# A minibinder against an archaeal TATA-box-binding protein

The target is the TATA-box-binding protein of an Altiarchaeales archaeon, possibly a single domain of it.

Target sequence: MKVKTRIENIFCLIDFKQELEIDDRMAEEAGLEAAKNLSSYIYTHPELQTKMMIFSSGKVFLNGAKNQDEIASSFWALIRKLREIGIRIILGPHTKIEIENLLATADLHDYLPDLEVDLEKISMKQNATYEPEKFPAVFLNFFSSQVKGSAMVFKSGRILIGDVKSQEDADLVLERVIETVRY

Starting binder sequence: MKDEEELLKEAKKSWRKIVKKNKEEILEVAKEQGVKDLEKVKKDISEFLEFFTNAYLRMVEKMLKEVEK

The predicted pose of the binder on its target:
């Protein structure tokens, strides 16, 4: 069965492998926000509203992208912004962009249209946590060599997936949730 | 049914465990730059990750409302 989750938010590391000499004057000119206690600066993409925390080491944490196009747009917007304040990024095979965490959603009824979601029954599985007096969803944790990630399953059949590093991993978690609820 | 605010607080507790490694990644980069006040650094990291946390909480809120229907 082919499954596909919807990505809702991406937390990403960009590593330029290059020191960035940004001072407070340059940051103010560029419209960057100072992260006072981190000795770093925050650039907010003007259209996407993605946020990029920029360290002088050339490491940048990107937050808020919803797909690869938004990662690319944020990446290039940052490079253009840095160039405007006199910092030229040298790109090459050393440049890294790595997803460190992402949030995805799915609906079980897209795959099991007649499913009657029974949280109590799902909660009997070994990898399940369910405390309905505290929270009205079953929490599933997957730790195998094949599947690593977490899911929340709601009675509506909606699923919230996290602690995964790719679309592919999010889709594998969804496959395992479908297997869990089917049997 | 519990107040939605209470449910979102509970969901936020679970999320903190999930993003703990992301906080540690940012903290390690900050330490490499020689930051001295770790308590203030952790506060700023938490503020940056609040953007990610709010995306999660918006999805949780949506799914809670879908159950109520």

All structures here, and the direction of every change in binding, are computed predictions that no measurement has confirmed.

## Around the target's Phe61

Step 1 puts aspartate in place of Glu25 in the binder's first helix and tyrosine in place of Phe48 in its second. The pair is predicted to be damaging. Asp25 still touches the target's Phe61 and remains near the like charge of its Glu100. Phe48 lies against the target's Lys51, Met53, Phe61 and Asn63, whereas Tyr48 hydrogen-bonds to the backbone of Lys51 and Phe61 and loses Asn63. A hydroxyl may fit poorly here, but either mutation could be responsible, as could the loss of a salt bridge between the binder's Lys21 and the target's Asp163. The starting sequence remains the working design.

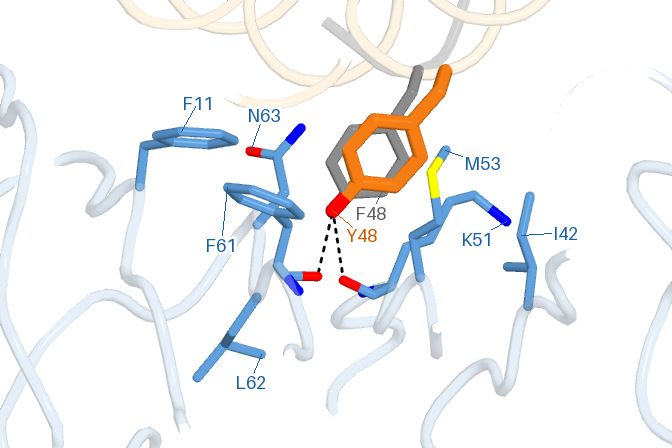
Tyrosine in place of Phe48 near the target's Lys51, Met53, Phe61 and Asn63, with the old side chain gray, the new one orange and target residues blue. In every panel, a dashed line is a polar contact in that particular model; the text counts only contacts that most of the models share.

Step 2, tyrosine in place of the binder's Glu25, also underperforms in silico and is dropped. The ring keeps the contacts with the target's Phe61 and Glu100, reaches its Leu13, and removes the pairing of negative charges. That looks favorable on paper, so the contacts do not explain the result.

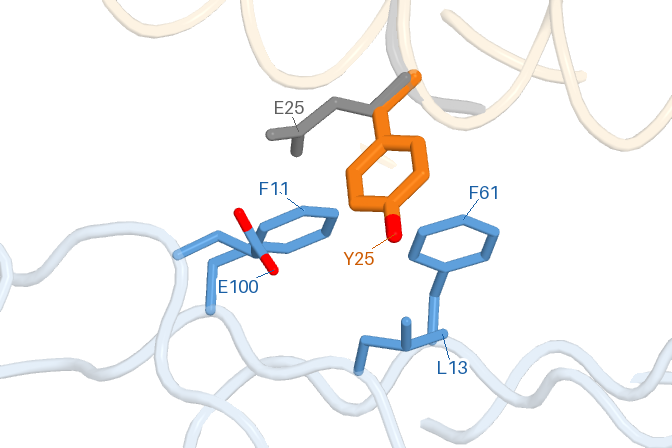
Tyrosine in place of Glu25, with the target's Leu13, Phe61 and Glu100.

## Along the binder's second helix

Step 3 introduces phenylalanine in place of Met63 and aspartate in place of Val67, near the binder's C-terminus. Predicted affinity rises, and both join the working design. Phe63 occupies the methionine's site among the target's Thr105, Phe154, Arg158 and Leu160, though it loses Ile159. Val67 rests only on the target's Phe154, while Asp67 also reaches its Lys155 and hydrogen-bonds to the side chain and backbone of its Ser156. A rigid ring may fill the site well, and a carboxylate suits a loop offering hydrogen-bond donors, but their contributions cannot be separated.

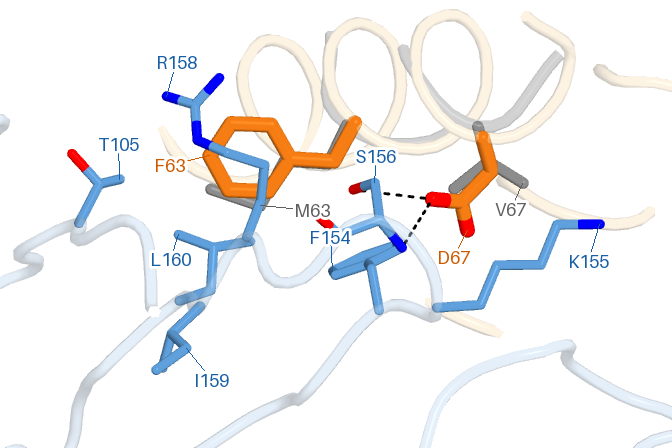
Phenylalanine in place of Met63 and aspartate in place of Val67, with the target's Thr105, Phe154, Lys155, Ser156, Arg158 and Leu160.

With asparagine in place of Asp44 and isoleucine in place of Val60, step 4 comes out behind in the prediction. The binder's Asp44 hydrogen-bonds to the target's Asn37 and touches its Leu38; Asn44 keeps only Leu38. The larger Ile60 extends beyond the target's Phe135 to Phe154 and Leu160. The lost hydrogen bond is a plausible cost, although crowding by the isoleucine is also possible. Neither mutation is kept.

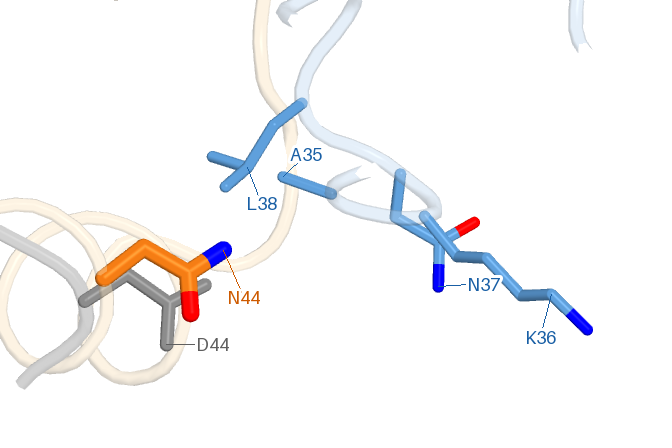
Asparagine in place of Asp44, with the target's Asn37 and Leu38.

Step 5 tests isoleucine in place of the binder's Phe51, which is predicted to boost binding and is carried forward. The ring lies over the target's Asn63 and Gly64, while the isoleucine settles against its Lys51. A smaller aliphatic group may sit more comfortably on this polar patch, where the hydrocarbon stem of the lysine offers a nonpolar surface.

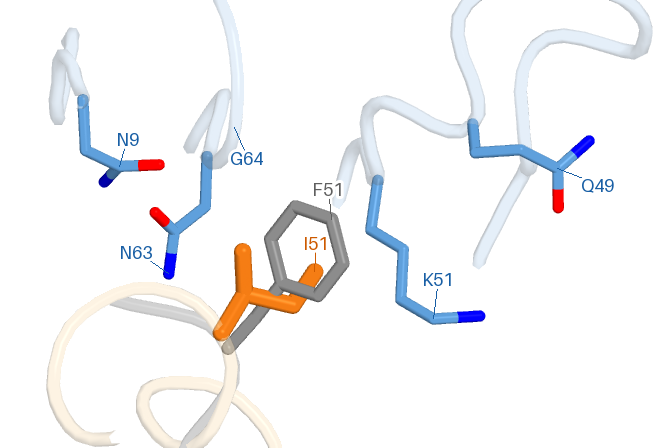
Isoleucine in place of Phe51, with the target's Lys51, Asn63 and Gly64.

## The first helix and the connecting loop

In step 6, the binder takes tyrosine in place of Ser14 and leucine in place of Val19. This version outperforms the working design in silico and replaces it. Ser14 only grazes the target's Phe139, whereas Tyr14 rests on both Phe139 and Met152. Position 19 just brushes the target's Asn101 with either side chain. Elsewhere, the binder's Phe52 and Val60 gain contact with the target's Ile10 and Met152, respectively. Covering a hydrophobic patch with the tyrosine is the likelier explanation, though that mutation is not tested alone.

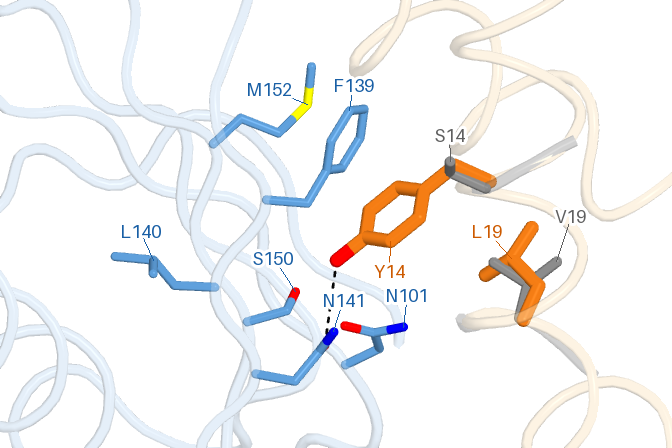
Tyrosine in place of Ser14 and leucine in place of Val19, with the target's Asn101, Phe139 and Met152.

Step 7 combines isoleucine in place of Glu10 with lysine in place of Ile18, both in the binder's first helix. The pair is predicted to be tolerated, with no clear gain, and is not adopted. Ile10 turns a glancing contact with the target's Phe135 into a closer one. Where Ile18 simply touches the target's Asp163, Lys18 forms a salt bridge with it and a hydrogen bond to its Asn141. Small losses elsewhere, including that of the binder's Val60 against Phe135, may offset these additions.

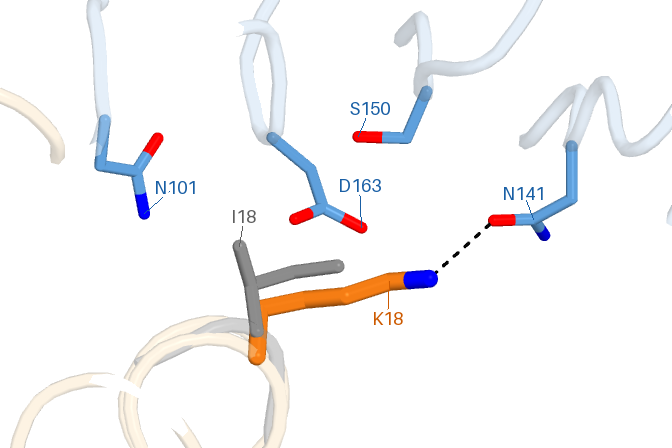
Lysine in place of Ile18, with the target's Asn141 and Asp163.

Step 8 places alanine in place of Val35, in the loop between the binder's helices. Predicted affinity holds about steady, and the valine stays. Both side chains touch the target's Leu38, while contacts shift around the binder's Ile26 and Gln33. A single methyl group seems sufficient here.

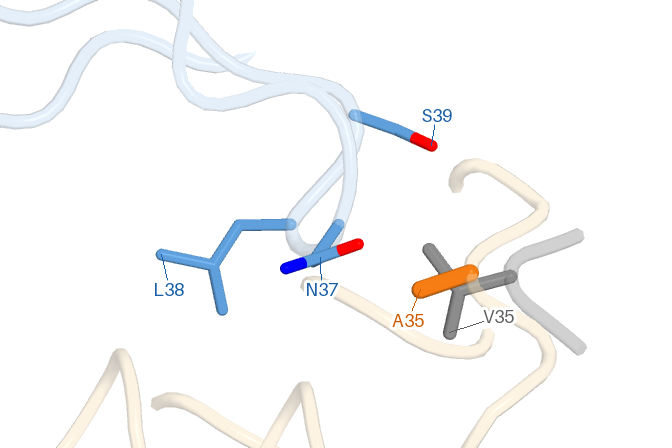
Alanine in place of Val35, with the target's Asn37, Leu38 and Ser39.

## Facing the target's Phe11 and Leu38

Step 9 brings tyrosine in place of the binder's Asn22 and methionine in place of its Phe52. Together they are predicted to diminish binding and are discarded. Tyr22 preserves the asparagine's contact with the target's Phe11 and hydrogen bond to Asn101, adding hydrogen bonds to Asp163 and the backbone of Glu100. Phe52 spans the target's Asn9, Ile10, Phe11, Asn101, Leu102 and Leu103, but Met52 no longer reaches Ile10 or the leucines. The binder's Tyr56 also loses Leu103. Thinner packing in the middle of the interface may outweigh the new hydrogen bonds, although the tyrosine could itself be disruptive.

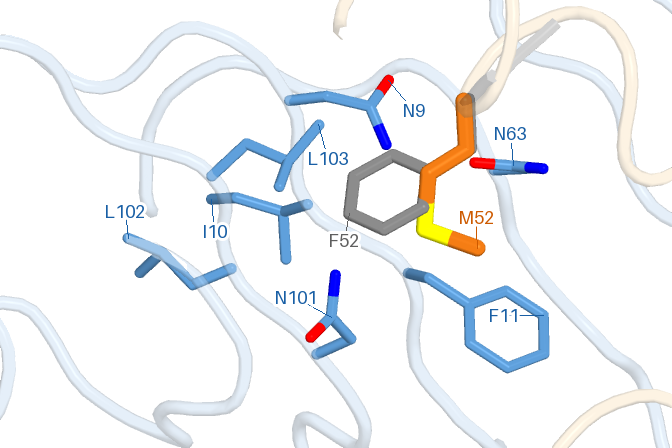
Methionine in place of Phe52, with the target's Asn9, Ile10, Phe11, Asn101, Leu102 and Leu103.

Valine in place of the binder's Ile45, in step 10, comes out level in the prediction and is not retained. The shorter side chain still meets the target's Leu38, though the binder's Lys40 and Asp44 draw back from its Asn37. Maintaining a hydrophobic contact appears to matter more here than the exact size of the side chain.

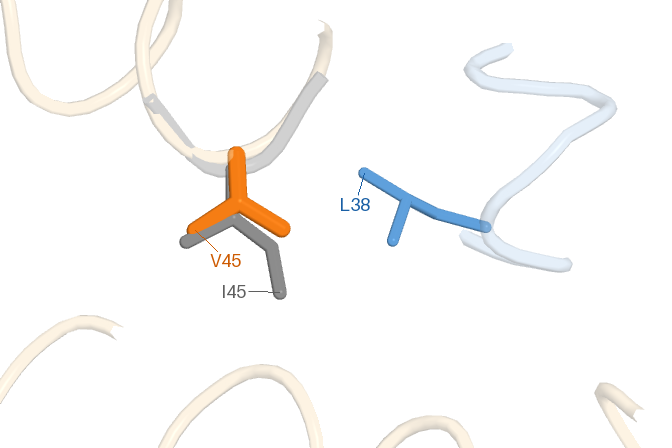
Valine in place of Ile45, with the target's Leu38.

## The binder's termini and first helix

Step 11 sets tryptophan in place of Lys2 and tryptophan in place of Glu66, at opposite ends of the binder's sequence. Predicted affinity falls, so the working design is unchanged. Lys2 only skims the target's Glu133 and Lys134, and Trp2 leans on Glu133. Trp66 lies against the target's Arg158 but cannot form the glutamate's salt bridge with it. Losing that charge pair is a reasonable suspect, though a large ring near the N-terminus may also carry a cost.

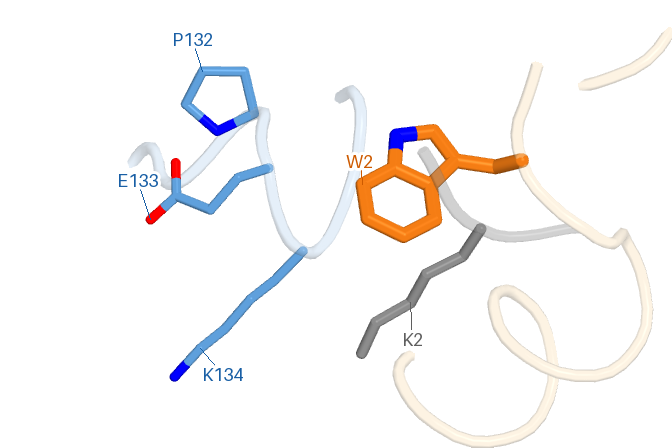
Tryptophan in place of Lys2, with the target's Pro132, Glu133 and Lys134.

Step 12 tries lysine in place of the binder's Ile18 by itself. It performs about as well as the working design in silico and is left out. The salt bridge to the target's Asp163 and the hydrogen bond to its Asn141 form again. Such pairs often yield little net benefit, because the partners must give up interactions with water, and that may apply here.

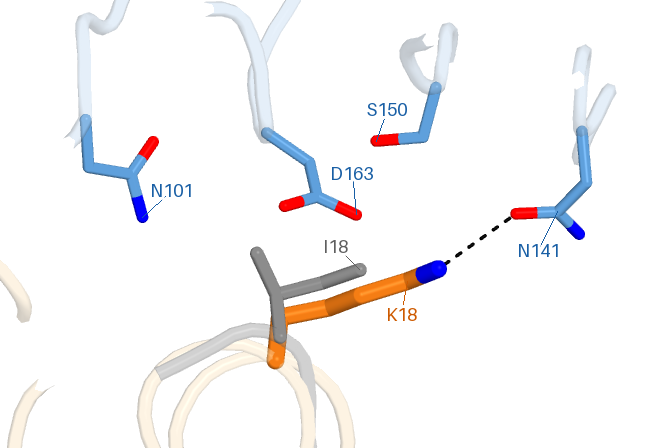
Lysine in place of Ile18, with the target's Asn101, Asn141, Ser150 and Asp163.

## Near the target's Arg158 and its flanking loops

With histidine in place of the binder's Phe63, step 13 comes out far behind in the prediction and is rejected. His63 still touches the target's Phe154 and Arg158 and gains a hydrogen bond to its Thr105, but it loses the phenylalanine's close packing against Thr105 and Leu160. The site seems to need a well-fitting nonpolar group, and a hydrogen bond probably cannot repay the burial of a smaller, polar ring.

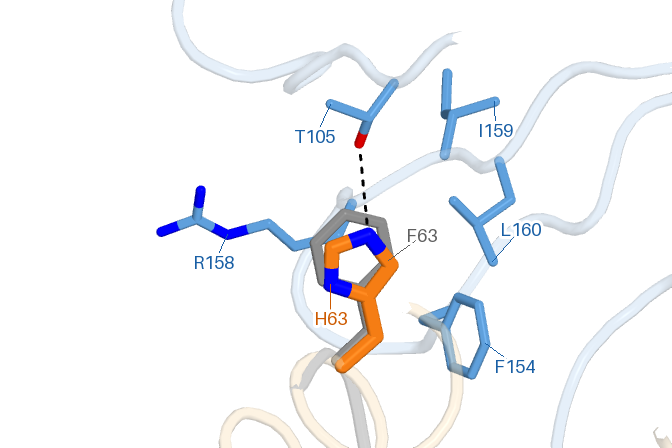
Histidine in place of Phe63, with the target's Thr105, Phe154, Arg158 and Leu160.

Step 14, asparagine in place of the binder's Met59, is predicted to be tolerated without improvement, and the methionine remains. Asn59 meets the same target residues, Glu8, Thr105 and Leu160, while the binder's Val60 shifts from the target's Met152 to Leu160. Although only a helical turn from position 63, this position accepts polarity, perhaps because it borders the charged Glu8.

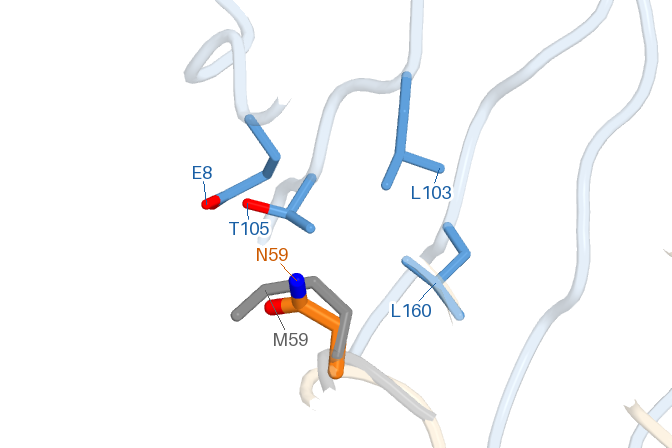
Asparagine in place of Met59, with the target's Glu8, Thr105 and Leu160.

Step 15 isolates isoleucine in place of the binder's Glu10. Predicted affinity is essentially unchanged, and the mutation is set aside. Ile10 again rests on the target's Phe135, but the binder's Val60 and Leu64 lose touch with that ring, suggesting an exchange of contacts with little net gain. Both mutations of step 7 are thus neutral in the prediction, alone as well as together.

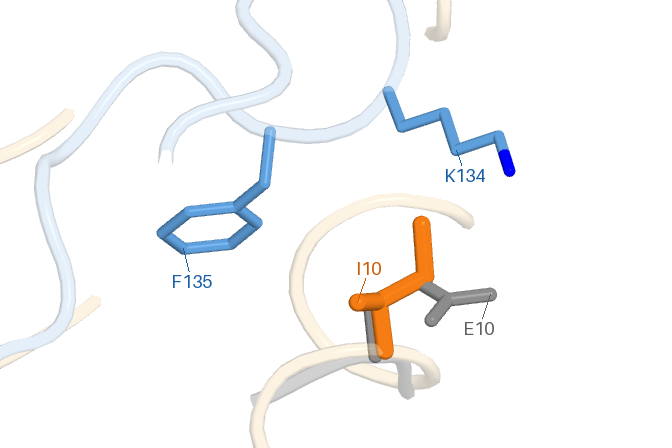
Isoleucine in place of Glu10, with the target's Lys134 and Phe135.

Step 16 pairs glutamate in place of the binder's Gln33 with arginine in place of its Glu66. The combination is predicted to be strongly damaging and is dropped. Glu33 keeps the contacts with the target's Phe55 and Ser56, but trades a hydrogen bond to the backbone of Ser39 for bonds to Ser57. Arg66 replaces the salt bridge to the target's Arg158 with a meeting of positive charges, where the binder's Lys62 already sits close by. Repulsion would fit with step 11, which also removes Glu66, but the new charge at position 33 may share the responsibility.

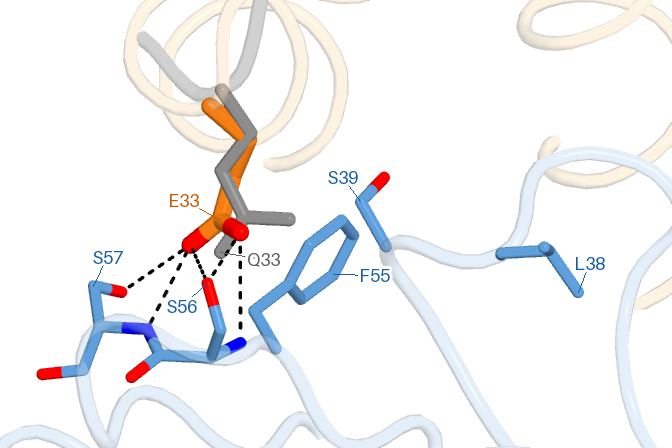
Glutamate in place of Gln33, with the target's Ser39, Phe55, Ser56 and Ser57.

In step 17, tryptophan in place of the binder's Phe63 underperforms in silico, though less severely than histidine, and is not kept. Trp63 retains the phenylalanine's partners and adds the target's Ile159, but the binder's Met59 loses the target's Glu8 and Thr105. Since step 14 shows position 59 to be forgiving, those losses may mainly signal that the larger ring crowds the site.

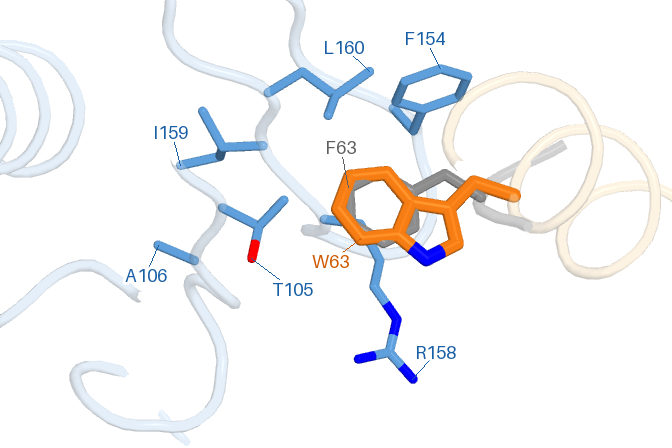
Tryptophan in place of Phe63, with the target's Thr105, Phe154, Arg158, Ile159 and Leu160.

## The interface as a whole

The best design overall is the one reached in step 6, carrying Tyr14, Leu19, Ile51, Phe63 and Asp67. It comes out far ahead of the starting binder in the prediction, and its interface is modelled with confidence.

Final binder sequence: MKDEEELLKEAKKYWRKILKKNKEEILEVAKEQGVKDLEKVKKDISEFLEIFTNAYLRMVEKFLKEDEK

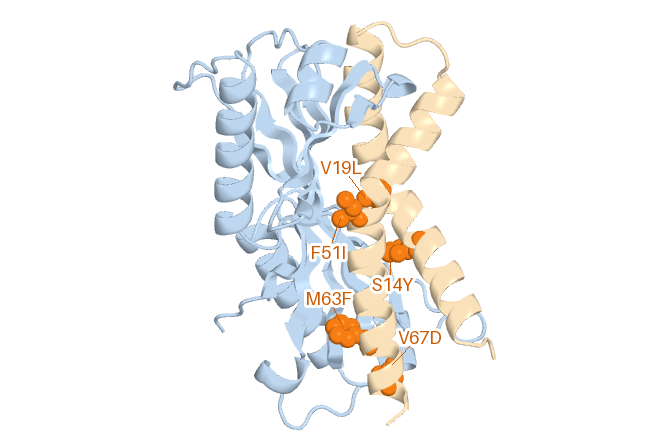
The final complex, with the target pale blue, the binder pale orange and the side chains that differ from the start as orange spheres.

The predictions favor a binder that covers the target's hydrophobic patches with side chains of matching size. The clearest case is binder position 63, where phenylalanine suits the site beside the target's Phe154 and Leu160 better than a polar or larger ring. Isoleucine is preferred to phenylalanine at binder position 51. Paired mutations suggest, less firmly, phenylalanine at 48 and 52 over the target's central strands, and tyrosine at 14 against its Phe139 and Met152. The binder's Ile26, Val29 and Tyr56 also supply packing in the model, but are untested.

Among polar residues, the favored design has Glu66 opposite the target's Arg158, Asp67 at its Ser156, Asp44 at its Asn37 and Gln33 at its Ser56, all judged only through paired mutations. It also retains Glu25, where neither replacement helps. Binder positions 10, 18, 35, 45 and 59 accept the substitutions tried with little predicted effect. The changes the predictions argue against are a polar or oversized ring at 63, tyrosine at 25 and, more tentatively, reduced packing at 52 or a positive charge facing the target's Arg158.